A binder for this site on a DUF1801 domain-containing protein from unclassified Caldilineaceae has to satisfy two kinds of chemistry at once. Aromatic and aliphatic side chains offer surfaces to cover, but acidic and basic groups lie among them, and shielding a charge from water without supplying a partner is costly. The binder here is a nanobody. All structures and outcomes below are computed: a model predicts each interface and rates it, and nothing is measured.

Target sequence: MHIEASDVADYIDKCPPKRQDALRILRDLALSIGEDVAENLEYGMPTYWTDGQVLCAFASQKHHMSLYLDVDLLASHRAAFGKLNCGKSCVRFTSLDKVPLDTVTAILTETRNRQAQAASKA

Starting nanobody: QVQLVESGGGLVQAGGSLRLSCAASGRISSDYAFGWFRQAPGKEREIVGAISDSEGVTYYADSVRGRVTISRDYAQNTVYLQMNSLKPEDTAVYYCAAKREFDILRFLAQGYYNYWGQGTQVTVSS

Co-folded model of the target and the binder:
């Protein structure tokens, strides 16, 4: 479902109330990865960027929330997500109870490290 | 193997509308991402927009935002690009592209897509 919003705070305020705390936790987590992390609604959802490259994104969907991560890193950490419904680049969930936030942090940290390493080699 | 064929291009006056179609041959599931790209004479190919229904993602380039819409018809195995308020600057060959399995980090780049159509010409006269 599309949510028309002016910024990420407005986006979350327009989400179902039961989801808002979870989305704010994810927002804080994404922003904590680095002082250089930028935030916008470029893909119609909260999207996070380092060095002009996407770090992650998340969205409130009709029946669940989605967290979008690097394909290779999600695959290599797949076991930590247990029985959660995962696509190649996303984790689908209805609450954060089963989402391993320490693993999410590790994935995002490594994503940023790889993006910074690529930029320094340029 | 997926083959893509664009159609619906042509000559249109500025301010007009066109709907481009991208018909796919072969099985296309909801986990395919689709991009529309365009290339004007003497310019590099650039993204127009992209969609992934399974991931709930849409993107439109700033140059077309508010004037275009991408949609899918699963029964017809077809992706559409509806273009409104056309400008002479929109004159280009338009390409449909597809990739199985969405990657949020890479889907705006033309090198991400495995399958490409041959393109359809859109010419907008003033």
């Amino acid at each position: 479902m599309h949510i028309e919003a002016s910024d990420v705070a407005d986006y979350i305020d327009k989400c179902p109330p039961k989801r808002q705390d979870a989305l704010r936790i994810l927002r804080d987590l994404a922003l904590s990865i680095g002082e250089d992390v930028a935030e916008n609604l470029e893909y119609g959802m909260p999207t996070y960027w380092t060095d002009g490259q996407v770090l992650c994104a998340f969205a409130s969907q009709k029946h669940h929330m989605s967290l979008y991560l690097d394909v290779d890193l999600l695959a290599s950490h797949r076991a930590a997500f247990g029985k959660l419904n995962c696509g190649k680049s996303c984790v689908r969930f209805t609450s954060l109870d089963k989402v391993p936030l320490d693993t999410v942090t590790a994935i995002l940290t490594e994503t940023r490290n790889r993006q910074a390493q690529a930029a320094s080699k340029a | 193997q997926v083959q893509l064929v664009e159609s619906g291009g042509g000559l249109v006056q500025a301010g007009g509308s066109l709907r481009l179609s991208c018909a796919a041959s072969g099985r296309i599931s909801s986990d395919y991402a689709f991009g529309w790209f365009r290339q004007a004479p003497g310019k590099e190919r650039e993204i127009v927009g992209a969609i992934s229904d399974s991931e709930g993602v849409t993107y439109y380039a700033d140059s077309v935002r508010g004037r275009v819409t991408i949609s899918r018809d699963y029964a017809q195995n077809t992706v559409y690009l509806q273009m409104n308020s056309l400008k002479p600057e929109d004159t280009a060959v338009y390409y449909c592209a597809a990739k199985r399995e969405f990657d949020i980090l890479r889907f705006l780049a033309q090198g991400y897509y495995n399958y490409w159509g041959q393109g359809t010409q859109v010419t907008v006269s003033s």

Numbering runs sequentially along each chain, without an antibody scheme. Every swap is in the nanobody, and target residues are labelled as such. Each design is compared with the parent sequence, the best one so far.

## Design 1

Q: What does F102->Y do in CDR3?

A: It scores below the parent sequence. Phenylalanine only grazes target Y68, V71 and S89, while tyrosine settles against S89 alone. The added hydroxyl finds no hydrogen bond, which may make it a burden here.

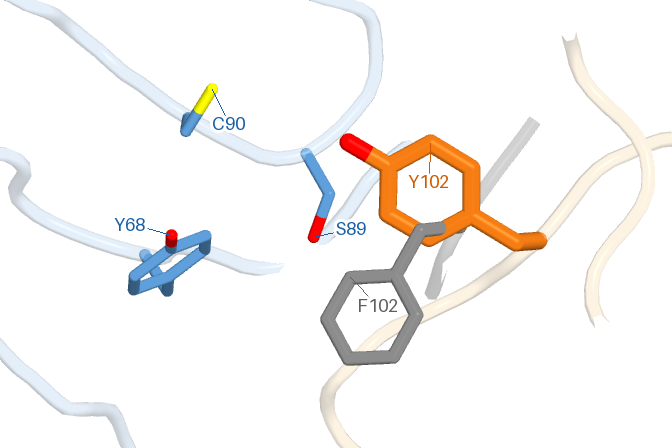
F102->Y near target Y68, S89 and C90, with the old side chain gray, the new one orange and target residues blue. Dashes in these pictures mark polar contacts in a single prediction; the description keeps to bonds found in a majority of the models.

## Design 2

Q: How does Y59->D fare in CDR2?

A: It comes out behind in the prediction. Tyrosine rests on target E42 and Y43, whereas the aspartate design has no reliable pose. Losing the ring and placing an acid near E42 could both hurt.

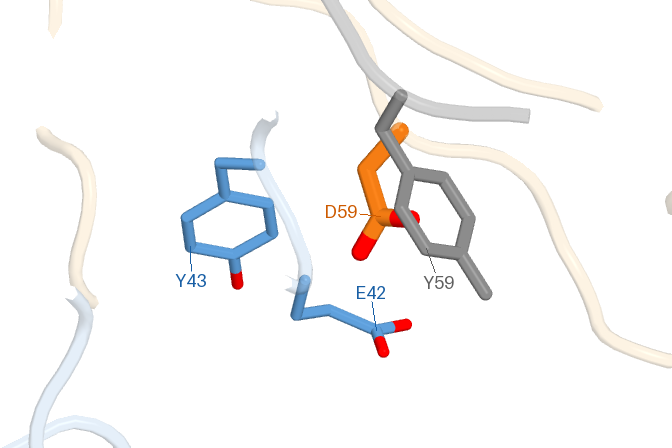
Y59->D beside target E42 and Y43.

## Design 3

Q: What about Y59->V?

A: This design scores below the parent sequence. Valine touches target Y43 but no longer E42. Binder R65 also loses its salt bridge to target E42, and binder E55 its backbone hydrogen bond to target Y68. Valine may be too short to span this patch.

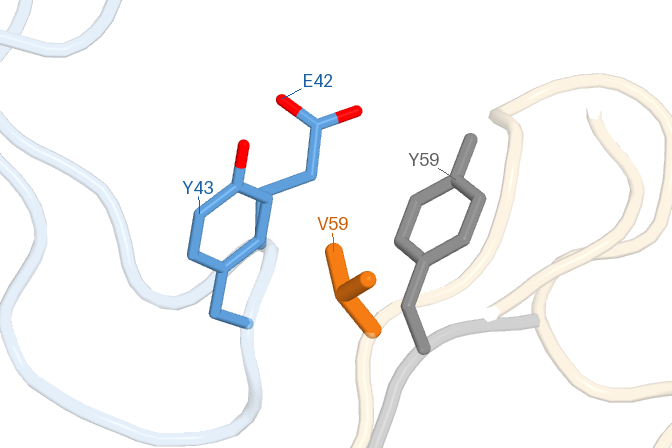
Y59->V with target E42 and Y43.

## Design 4

Q: What follows from Y32->N + L108->R, in CDR1 and CDR3?

A: The pair comes out ahead in the prediction and is carried forward. Position 32 makes no lasting target contact either way. Leucine 108 lies against target Y43; arginine keeps that contact, adds a hydrogen bond to it and reaches target W49. Binder T58 gains a backbone hydrogen bond with target Y43, while E55 loses its own to target Y68. Arginine's length and polar tip look useful, though this design cannot separate the swaps.

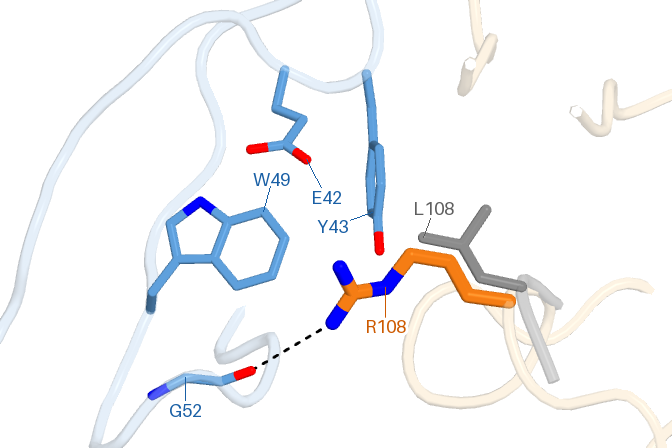
L108->R among target E42, Y43, W49 and G52.

## Design 5

Q: What happens with D103->S in CDR3?

A: It scores far below the parent sequence. Aspartate sits against target V71, and with serine the model finds no dependable pose. That one contact hardly explains the drop; aspartate may help shape the loop.

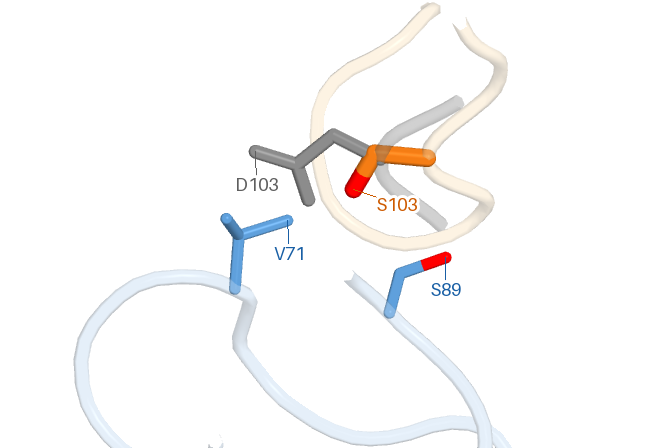
D103->S near target V71 and S89.

## Design 6

Q: How does K99->M, at the base of CDR3, compare?

A: It scores above the parent sequence and takes its place. Neither residue touches the target consistently. Binder E55 trades a backbone hydrogen bond to target Q61 for a side-chain one, and T58's bond to target Y43 disappears. These shifts do not explain the gain, which may be indirect.

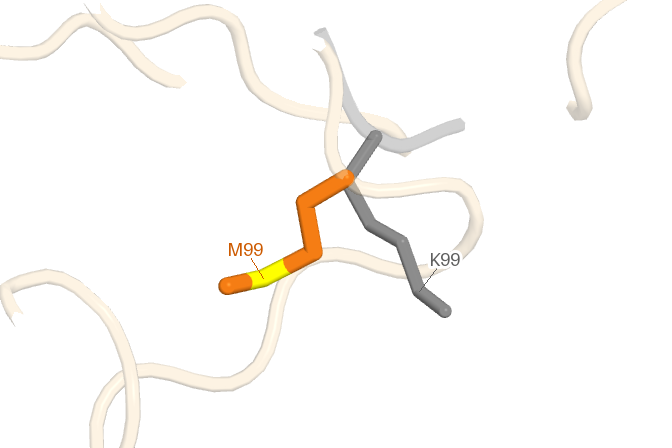
K99->M, with no target residue close enough to draw.

## Design 7

Q: What does D31->Y do in CDR1?

A: The design comes out behind in the prediction. Aspartate hydrogen-bonds to the backbone of target K88, while tyrosine merely leans on that residue. Binder E55 also loses hydrogen bonds to target Q61, S66 and Y68. The ring seems a poor exchange for these polar contacts.

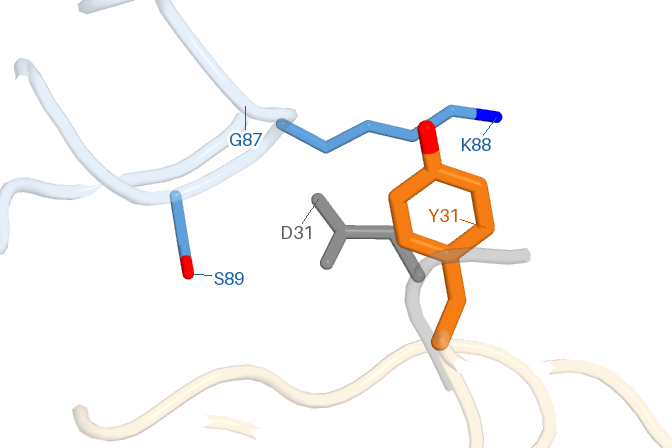
D31->Y beside target G87, K88 and S89.

## Design 8

Q: Where does M99->Q + R108->L land?

A: It scores below the parent sequence. Position 99 still makes no regular contact, and leucine 108 keeps target Y43 but gives up W49. Binder D31 loses its bond to target K88, and E55 shifts toward backbone bonds with target Q61 and Y68. Either swap could be responsible.

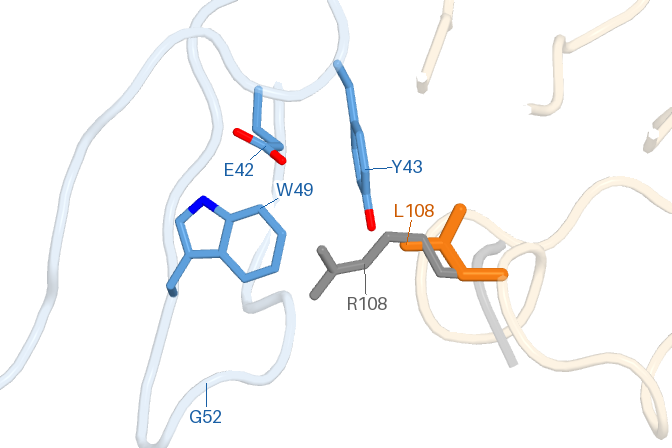
R108->L with target E42, Y43, W49 and G52.

## Design 9

Q: What is the effect of I104->L in CDR3?

A: It scores about level, and the parent sequence stays. Both isomers nestle against target Y43 and Y68. A backbone hydrogen bond to target S89 goes, while binder L105 picks up target L69. Either branching pattern appears to fit.

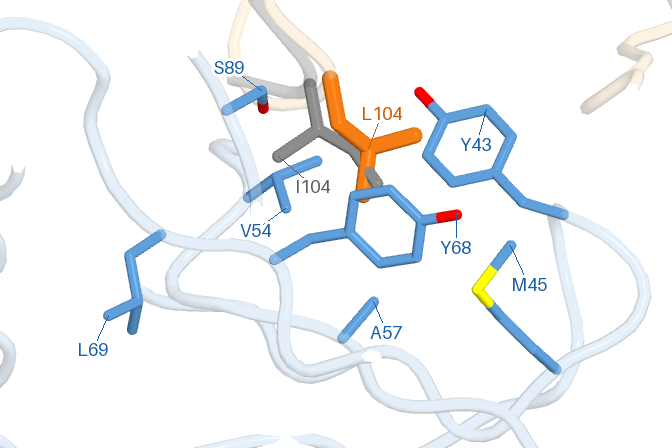
I104->L amid target Y43, Y68, L69 and S89.

## Design 10

Q: How does Y59->R fare?

A: It falls far behind in the prediction. Tyrosine covers target E42 and Y43, but the arginine design yields no trustworthy pose. Although arginine could in principle pair with E42, there are no contacts to interpret.

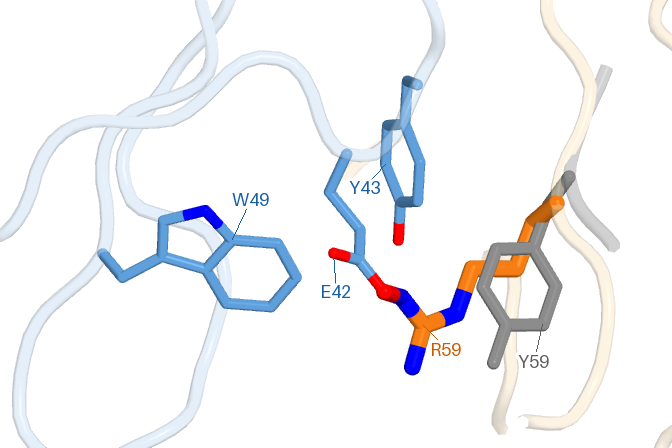
Y59->R near target E42, Y43 and W49.

## Design 11

Q: What comes of E101->I in CDR3?

A: This swap scores above the parent sequence and is kept. Glutamate lies along target K88 without a salt bridge; isoleucine touches both K88 and V71, plausibly a better match for their hydrocarbon surfaces. Binder D31 exchanges its bond to the K88 backbone for a salt bridge. The backbone hydrogen bond to target S89 passes from binder I104 to F102, and E55 loses its bond to target Q61.

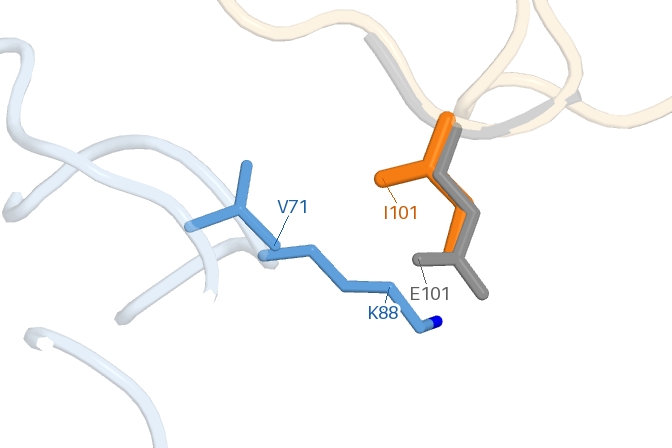
E101->I beside target V71 and K88.

## Design 12

Q: And I104->H?

A: It scores far below the parent sequence. Isoleucine's fit against target Y43 and Y68 gives way to an uncertain pose. Since leucine is tolerated, the likely problem is a flat, polar ring in a spot suited to aliphatic groups.

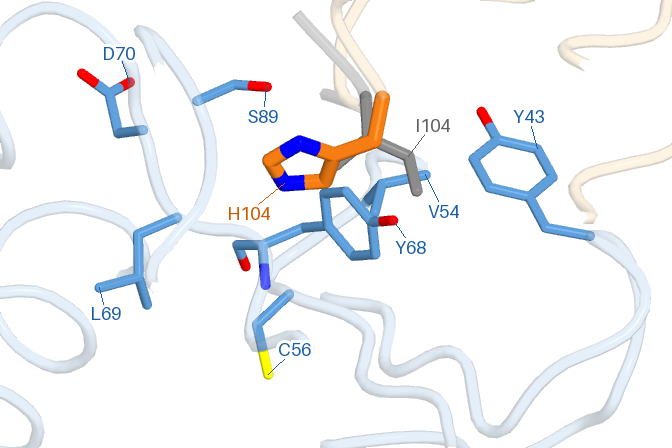
I104->H among target Y43, V54, Y68 and D70.

## Design 13

Q: What does R108->L do on its own?

A: It comes out far behind in the prediction. In this parent sequence, arginine forms a salt bridge with target E42, hydrogen-bonds to Y43 and lies against Y43 and W49. Leucine retains only the Y43 packing, and binder D31 loses target K88 too. This isolates arginine's value and suggests it contributed to design 4.

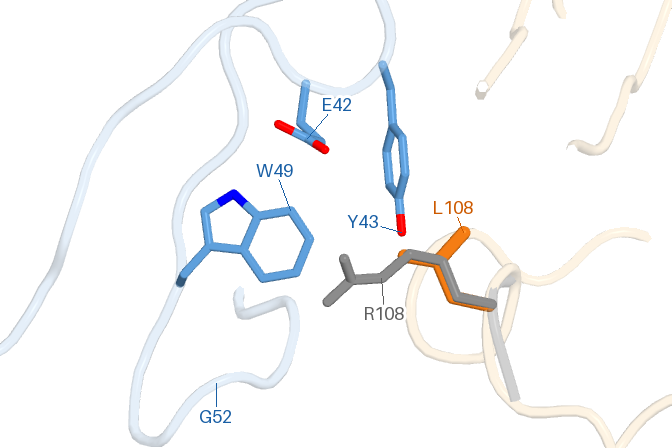
R108->L facing target E42, Y43, W49 and G52.

## Design 14

Q: How does Y59->G compare?

A: Glycine scores below the parent sequence. Without a side chain, position 59 leaves target E42 and only brushes Y43, and binder R108 slips off target W49. The tyrosine may support neighboring contacts as well as its own.

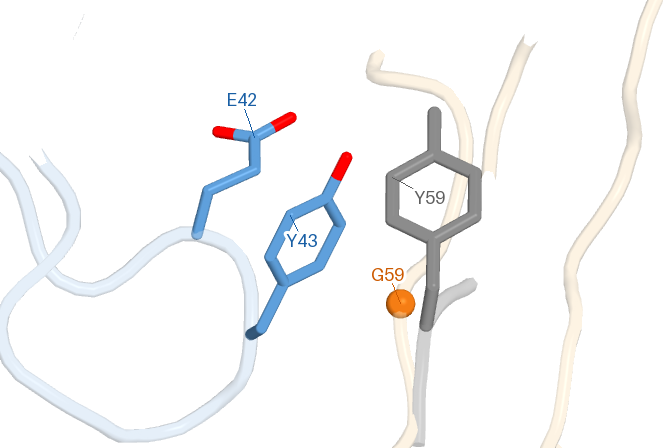
Y59->G next to target E42 and Y43.

## Design 15

Q: What happens with F102->W + F107->D, both in CDR3?

A: Together they score far below the parent sequence. Tryptophan stays on target Y68 but loses the backbone bond to S89, and aspartate replaces ring packing on target Y43 with a hydrogen bond. The pose moves, with binder V57 leaving target M45 and Y68 and binder L105 meeting target L55 and L69. Neither swap can be blamed alone.

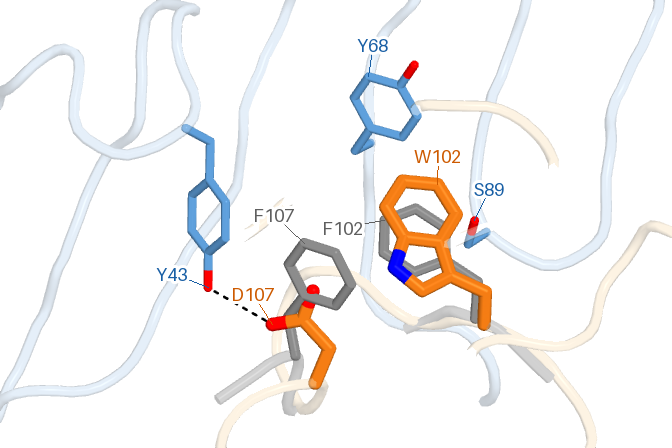
F102->W + F107->D with target Y43, Y68 and S89.

## Design 16

Q: What about F102->H?

A: The prediction puts it far behind. Histidine loses target Y68 and the backbone bond to S89, which it now only skims. Binder I101 also leaves target V71, and F107 leaves target Y43. New contacts from binder Y59, I104 and L105 apparently cannot compensate. As with tyrosine, a more polar ring seems unwelcome.

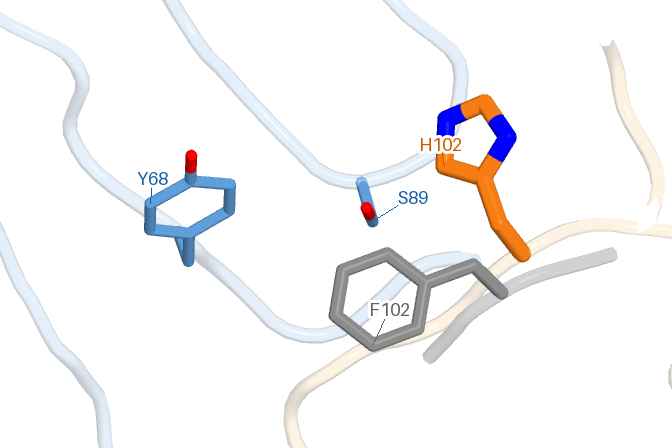
F102->H near target Y68 and S89.

## Design 17

Q: Where does F107->Y + R108->K land?

A: It comes out roughly even in the prediction, so the parent sequence stays. Tyrosine preserves the packing on target Y43. Lysine keeps the E42 salt bridge and Y43 packing, but not the hydrogen bond or W49. Binder R65's attraction to target E42 and D62's repulsion from it both vanish, perhaps offsetting each other.

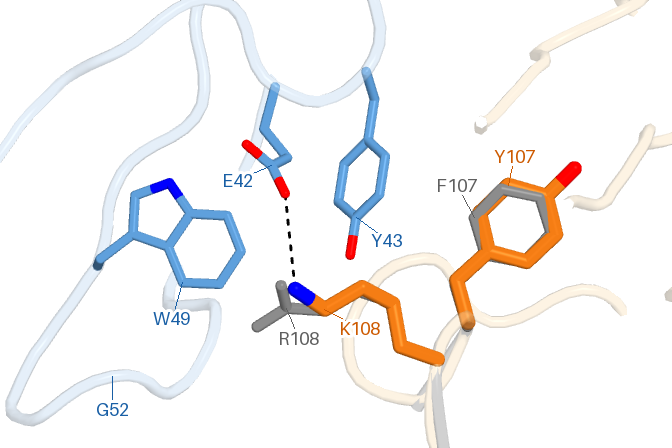
F107->Y + R108->K beside target E42, Y43, W49 and G52.

## Design 18

Q: What does Y59->R do now that the parent sequence carries I101?

A: It scores below the parent sequence, which is retained. This time arginine has a pose, bridging to target E42 and touching Y43. Binder R65 loses its own bridge to E42, and D62's repulsion also goes. The new ion pair may simply replace an existing one, at the cost of the ring.

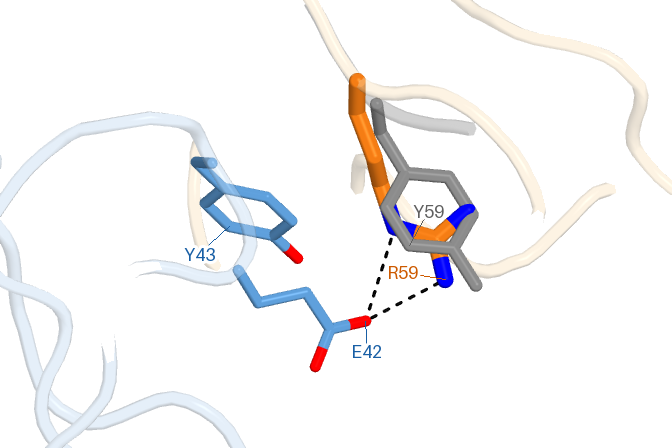
Y59->R against target E42 and Y43.

## What this target asks of a binder

The best design carries Y32->N + K99->M + E101->I + L108->R. It scores far above the starting nanobody, with a confidently predicted interface.

Final sequence: QVQLVESGGGLVQAGGSLRLSCAASGRISSDNAFGWFRQAPGKEREIVGAISDSEGVTYYADSVRGRVTISRDYAQNTVYLQMNSLKPEDTAVYYCAAMRIFDILRFRAQGYYNYWGQGTQVTVSS

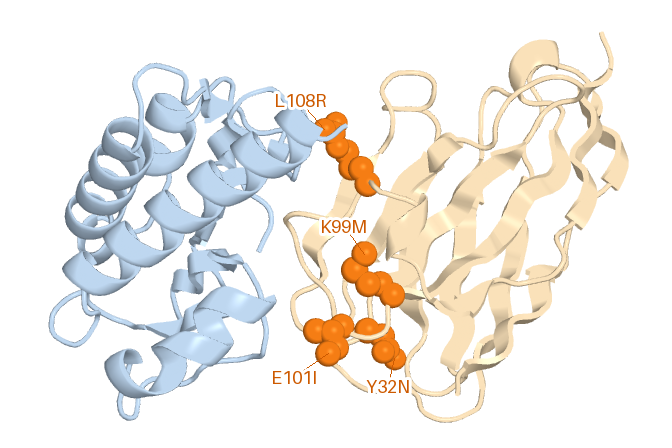
The final complex, with the target pale blue, the binder pale orange and side chains that differ from the start as orange spheres.

The predictions favor a hydrophobic CDR3 surface over target Y43, Y68 and V71: isoleucine at binder position 101, phenylalanine at 102, and isoleucine or leucine at 104. Position 108 does best with a long, positive side chain that reaches target E42. Arginine serves, and lysine holds level when paired with tyrosine in place of F107. Tyrosine at 59 beats every replacement tried.

Around this core, the model prefers aspartate at 31, facing target K88, and at 103, despite nearby target D70. Methionine beats lysine at 99 without a steady contact. Binder E55 and R106 form salt bridges with target R92 and D70, respectively, though neither is tested by a swap.

The predictions argue against histidine at 102 or 104, tyrosine at 102 or 31, serine at 103 and leucine at 108. They also caution that a new salt bridge may not repay the aromatic packing it displaces.